# Tuning a minibinder against a Streptomyces LuxR-family regulator

An arginine juts from one of the target's helices and meets a tyrosine, a glutamine and an aspartate on the starting binder. The target is a LuxR-family regulatory protein from Streptomyces, and the binder is a 68-residue helical miniprotein. Every structure and binding verdict here comes from prediction, not measurement.

Target sequence: MTAQLLTPAQVRVIAGYARGRRTHEIAADAHVTISAVRAHVDRAIARAGLKSHRQAALVDHAYARGYLAGLQPEPRPPASVAGRQLQVLRFLAEGLTAEEIAAQLGLKPSTVIEHCTRLYATLGARHRAHAVALGWQAGLLGPAPKSVGRR

Starting binder: MSDVEKALDALYYIQDFIDERDWLTKKTRIKLVKLAVDLLIKLFAGSKESKEIKKKLIKAMKEYIKKQ

The two are predicted to dock like this:
């Protein structure tokens, strides 16, 4: 199934998550119900053809496809993220839960949760979807690894 | 905002709050959403829309569980 273009309303909702807003805050700002915002999210997931129904995967998709190119980076870039925390960030961008990441990495869920806690603190993230957005803004996430061809 | 919309918005608010808690297991998240639906059905039992509210809350709960 081929991905379809996101609507401007869908992009505005995703931008809210990219700023660390929660669904009820997005709804209040747009003067709509929470149900209306969640309907935009569900339709955006379907149009994007995403396997995951999580907000973090939608934010990642929107960055990767250029929908958030006009969203100004936040003023205080996070410190670098590497190793296990970078792996966790990449899985969060795929929309995986801590339980699913733990299964992928052969770790206990509690260990993954600890990594998430530290990752969010390092990035200044309020939640998973915000961490993914900050990861894109900091160059930690991107369309392809550039380490070989970039230098 | 109708009683149907109020009930669904309350459930969706609770679902988002639950989902932000990284330390909750899939099993616990499902249990908490089931409890929330039971509570909201009772809170809206006096509404003239109570049958529709119950139907929609249960549907939303099933969709949540399916996505877990």

Each mutant is built on the current lead, initially the starting binder, and compared with it. Swapped residues always belong to the binder.

## Helix 1 and the target's T33–S35 patch

The first mutant is D9Y/T25E. Binder D9 rests against target T33 and I34, hydrogen-bonding to the backbone of I34 and S35 and to the S35 side chain. Binder loop residue T25 only grazes target E99. According to the prediction, this mutant binds far worse than the current lead. It has no reliable pose, plausibly because a bulky tyrosine fits poorly where a carboxylate meets backbone amides.

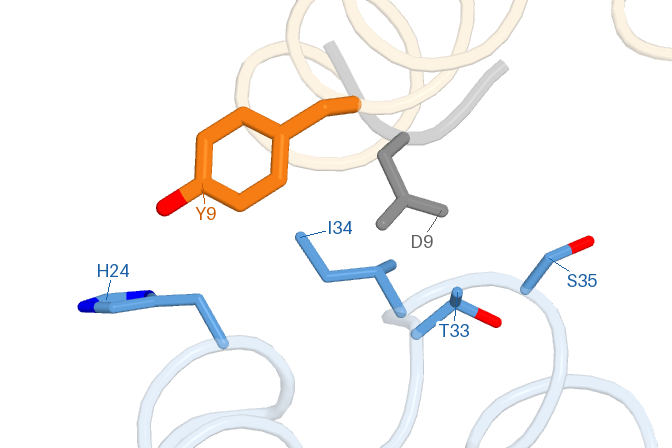
D9Y beside target T33, I34 and S35, with the old side chain gray, the new one orange and target residues blue. Each close-up shows one of several predicted models, with close polar atoms joined by dashes; the text counts only contacts that most of the models share.

D9N/Y13R neutralizes the same aspartate and replaces a helix 1 tyrosine lying against target H24 and I34. The pair makes predicted binding weaker. R13 keeps both neighbors, but N9 loses the hydrogen bonds, suggesting that an amide is a poor substitute for the carboxylate.

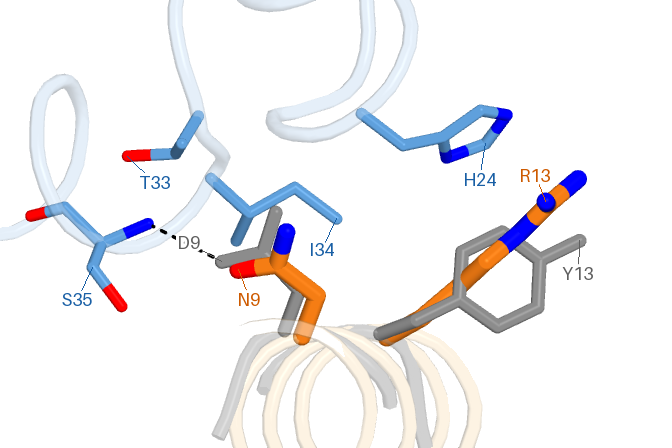
D9N and Y13R with target H24, T33, I34 and S35.

A10S/Y13F/L43A removes that tyrosine's hydroxyl and changes two positions, in helices 1 and 2, without lasting target contacts. With these swaps introduced, computed affinity holds about steady, so they are not kept. F13 still sits against target H24 and I34, and the hydroxyl looks dispensable.

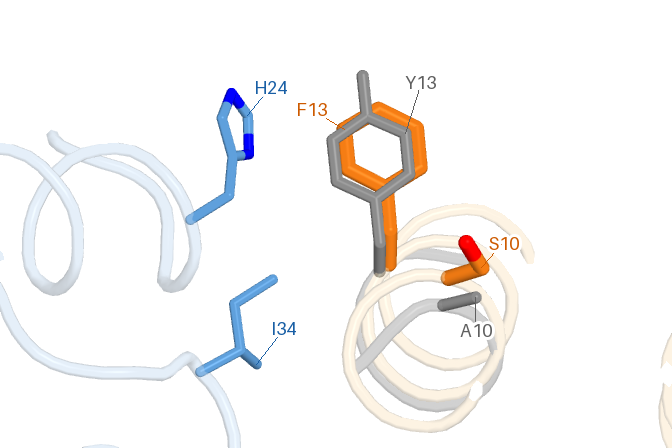
Y13F and A10S with target H24 and I34.

## The loop and the target's arginines

In L8F/D22G, helix 1 residue L8 only brushes target S35, whereas loop residue D22 hydrogen-bonds to target Y120 and forms a salt bridge with R128. The model estimates that the pair diminishes binding. F8 remains marginal and G22 makes neither bond, the likeliest cause, although some helix 1 packing also disappears.

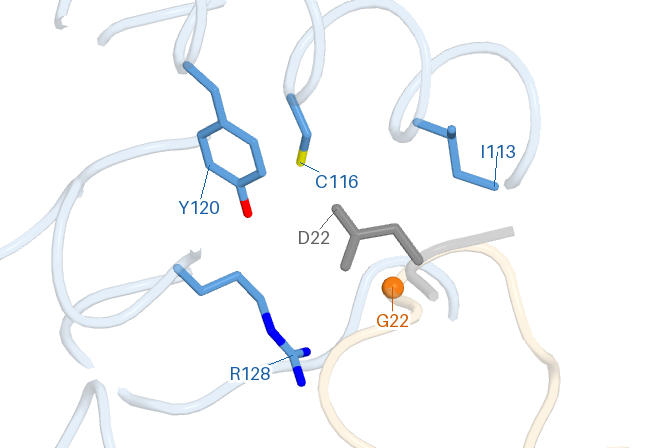
D22G with target I113, C116, Y120 and R128.

Next comes E5S/D19P/R29E. In helix 1, E5 skims target T33 and D19 has a backbone hydrogen bond with target R128. In helix 2, R29 sits near the like-charged target R54. When these swaps enter the current lead, predicted binding is greatly weakened. No dependable complex emerges. Proline may distort the end of helix 1, masking any benefit from the charge reversal.

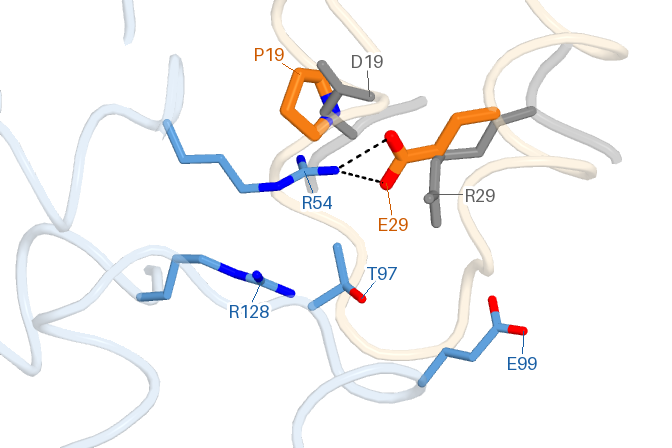
R29E and D19P with target R54, T97, E99 and R128.

E5R/Q15R/D16N changes the peripheral E5 and two partners of target R38: Q15 hydrogen-bonds to it, while D16 forms a salt bridge with it and also bonds to target T23. The model's verdict is severely impaired binding. The placement is uncertain, but trading two acids away while adding two arginines probably repels this arginine-rich surface.

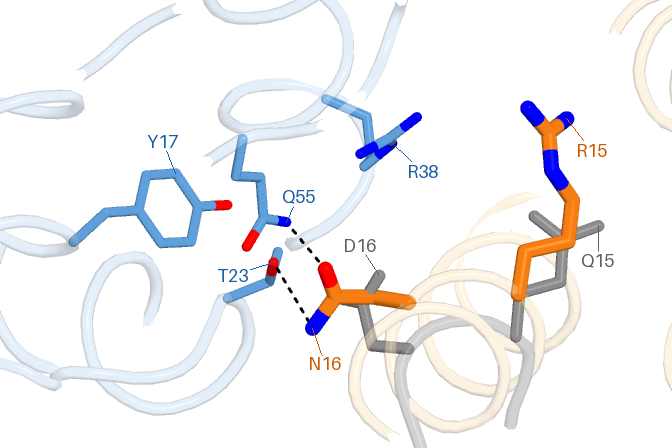
D16N and Q15R with target T23, R38 and Q55.

## Along helix 1 and across to helix 3

D9Q/K67T alters the aspartate at target I34 and S35, plus a helix 3 lysine that pairs with target D42 and leans on H53. This mutant is predicted to bind much more weakly than the current lead. It finds no convincing pose, and losing either charge could be responsible.

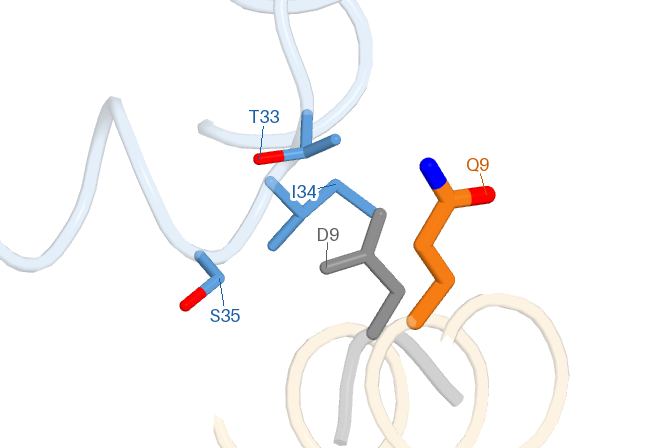
D9Q with target T33, I34 and S35.

Y13G/D19Q removes the ring beside target H24 and I34 and changes the residue with a backbone bond to target R128. Together they make computed binding weaker. The new contacts are unresolved, though glycine presumably costs both packing and helix stability.

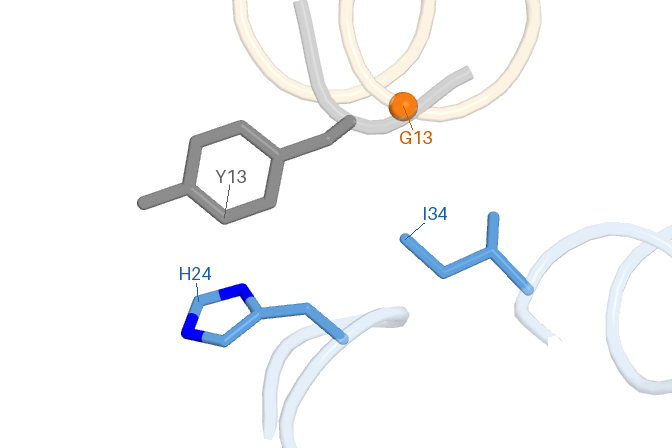
Y13G with target H24 and I34.

Y12E/D22E replaces a helix 1 ring lying across target S35 and R38, and lengthens the acid facing target Y120 and R128. With both introduced, expected affinity falls sharply. The model cannot place the binder reliably. Lost ring packing, an overlong loop acid or both could explain it.

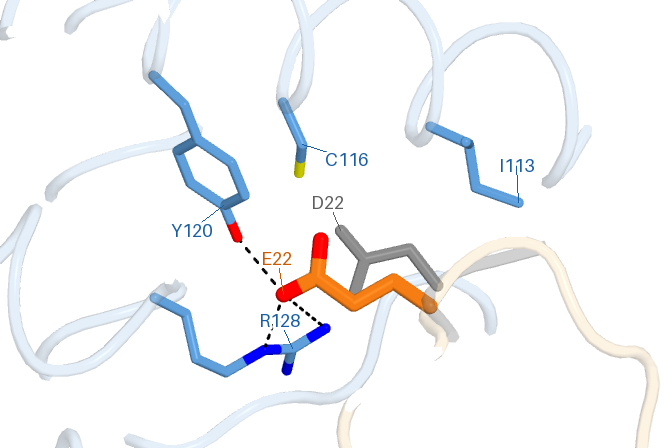
D22E with target I113, C116, Y120 and R128.

D16H/R29H puts histidines in place of the acid at target T23 and R38 and the arginine near target R54. The model estimates a large loss of binding. No pose is trustworthy, but giving up the acid may cost more than easing the repulsion returns.

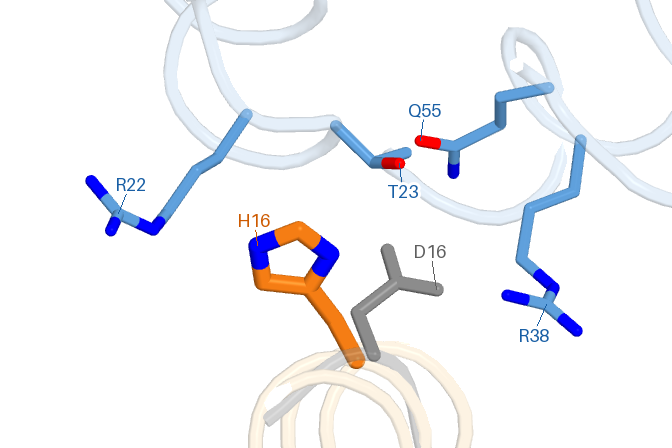
D16H laid onto the earlier design's pose, with target R22, T23, R38 and Q55.

E5K/D16M/D19T exchanges three helix 1 acids, which lie by target T33, by T23 and R38, and by R128, respectively. Once they are swapped, modelled binding is drastically weakened. There is no settled pose, and the loss of so much negative charge is a reasonable suspect.

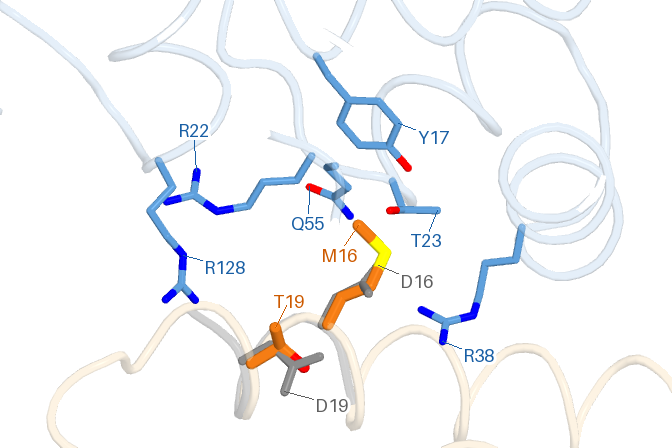
D16M and D19T laid onto the earlier design's pose, with target R22, T23, R38, Q55 and R128.

Y12Q/K67R changes the ring on target S35 and R38 and the lysine paired with target D42. The prediction is heavily impaired binding, with no clear docking arrangement. Because arginine preserves the charge, the missing ring seems the likelier cause, but the two effects are not separated.

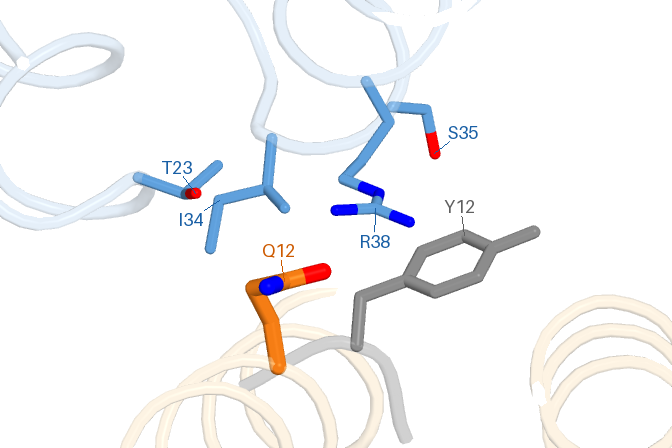
Y12Q with target T23, I34, S35 and R38.

## Helix 2 and the polar face of helix 1

D22P/K26Q/R29K spans the loop and early helix 2. D22 engages target Y120 and R128, K26 has a backbone hydrogen bond with target E99, and R29 neighbors target R54. By the prediction, this mutant binds far worse than the current lead. Its pose is unresolved. Proline removes the loop's carboxylate and may also reshape the turn.

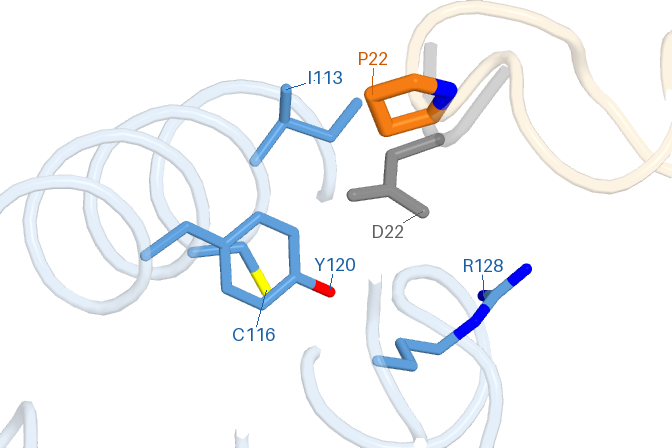
D22P laid onto the earlier design's pose, with target I113, C116, Y120 and R128.

D9E/T28E lengthens the acid at target T33, I34 and S35 and adds another at a helix 2 position with no stable contact. The pair makes predicted binding stronger and becomes the current lead. E9 retains the aspartate's hydrogen bonds, while E28 stays out of contact. Binder T25 now settles against target E99, and binder M1 leaves target T33. Longer reach or extra negative charge might supply the gain.

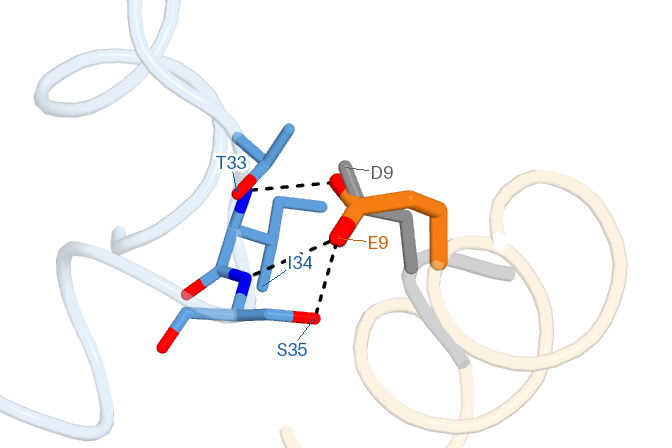
D9E with target T33, I34 and S35.

E9S/D19W shortens that new glutamate and places a large ring at the position with a backbone bond to target R128. With these in place, computed affinity is essentially level, and the current lead stays. S9 touches target I34 without hydrogen bonds, and binder D16 loses its salt bridge to target R38. However, W19 keeps the backbone bond and nestles against target H53, T97 and R128, while binder E5 bonds to target S35. Gains and losses may cancel.

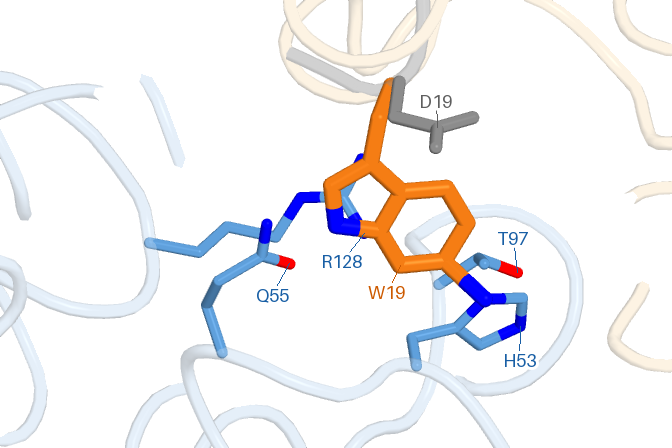
D19W with target H53, Q55, T97 and R128.

In E5Q/Q15E, E5 has no lasting contact in the current lead, and Q15 hydrogen-bonds to target R38. The model estimates that the pair boosts binding, and both swaps carry forward. Q5 hydrogen-bonds to target S35, E15 forms a salt bridge with target R38, and binder E20 gains contact with target H127. Net charge is unchanged, so better placement of the acid is a likely explanation.

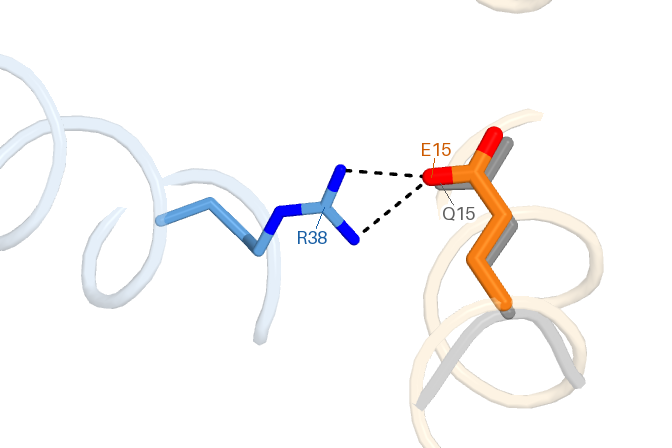
Q15E with target R38.

## In and around the loop

R21K/L35E/M61Y changes one position each in the loop, helix 2 and helix 3, none in steady contact with the target. When these swaps are introduced, predicted binding improves, making this the current lead. K21 only grazes target R128 and the other two remain off the interface, so the contacts do not explain the gain.

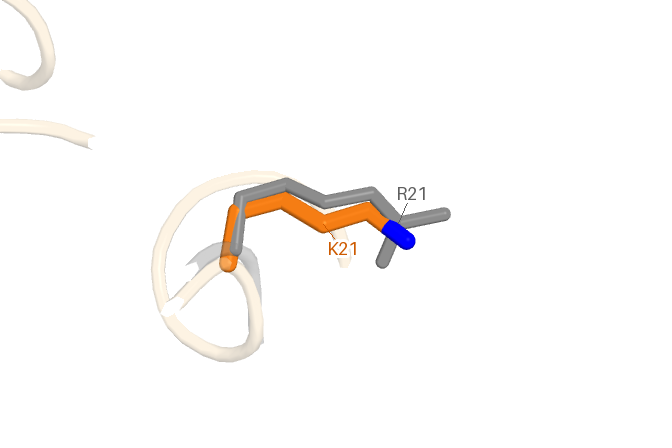
R21K, with no target residue close enough to be drawn.

Y12R/D22I replaces the ring on target S35 and R38 and the aspartate bonded to target Y120 and R128. The model returns greatly impaired binding and no credible pose. R12 would bring a positive charge beside target R38, and isoleucine cannot make the aspartate's polar bonds, so both may contribute.

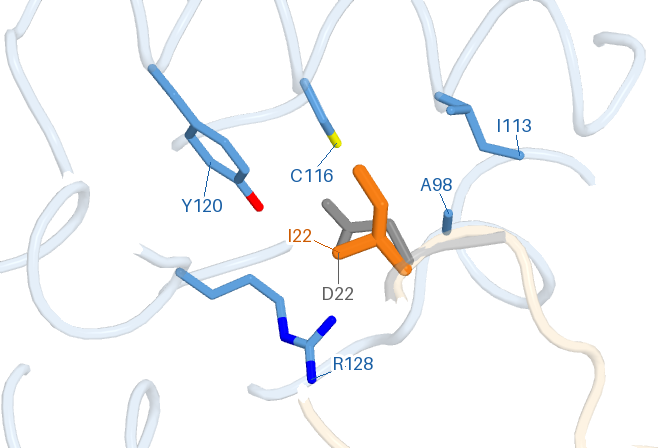
D22I laid onto the earlier design's pose, with target A98, I113, C116, Y120 and R128.

## The whole interface

The best design carries E5Q/D9E/Q15E/R21K/T28E/L35E/M61Y. It is predicted to bind far better than the starting binder, with a confidently modelled interface.

Final binder: MSDVQKALEALYYIEDFIDEKDWLTKKERIKLVKEAVDLLIKLFAGSKESKEIKKKLIKAYKEYIKKQ

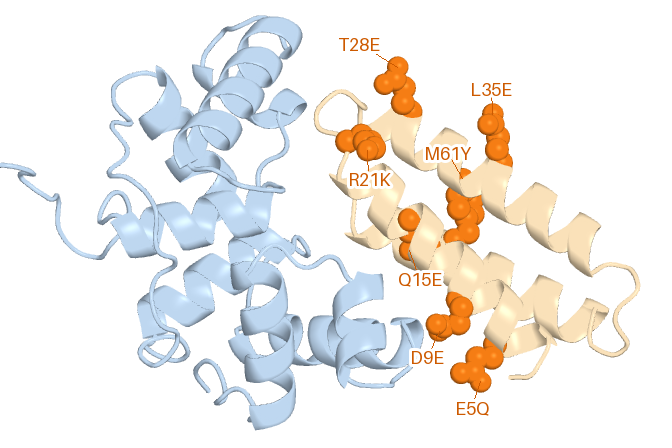
The final complex, with the target pale blue, the binder pale orange and side chains that differ from the start as orange spheres.

The predictions favor an acidic helix 1 with two aromatic rings. Binder position 9 suits glutamate or aspartate against the backbone of target I34 and S35; serine is tolerated alongside W19. In the final model, binder E15 pairs with target R38, D16 bonds to target T23 and Q55, and the unvaried E20 pairs with target R22. Position 12 favors tyrosine against target S35 and R38, while position 13 accepts tyrosine or phenylalanine against target H24 and I34.

Beyond that helix, the predictions favor keeping binder D22 for target Y120 and R128, and binder K67 for target D42. They disfavor proline at 19 or 22, amides at 9, losing either ring, and replacing D16 or adding positive charge near target R38. Every mutant combines swaps, so each of these single-position preferences remains an inference.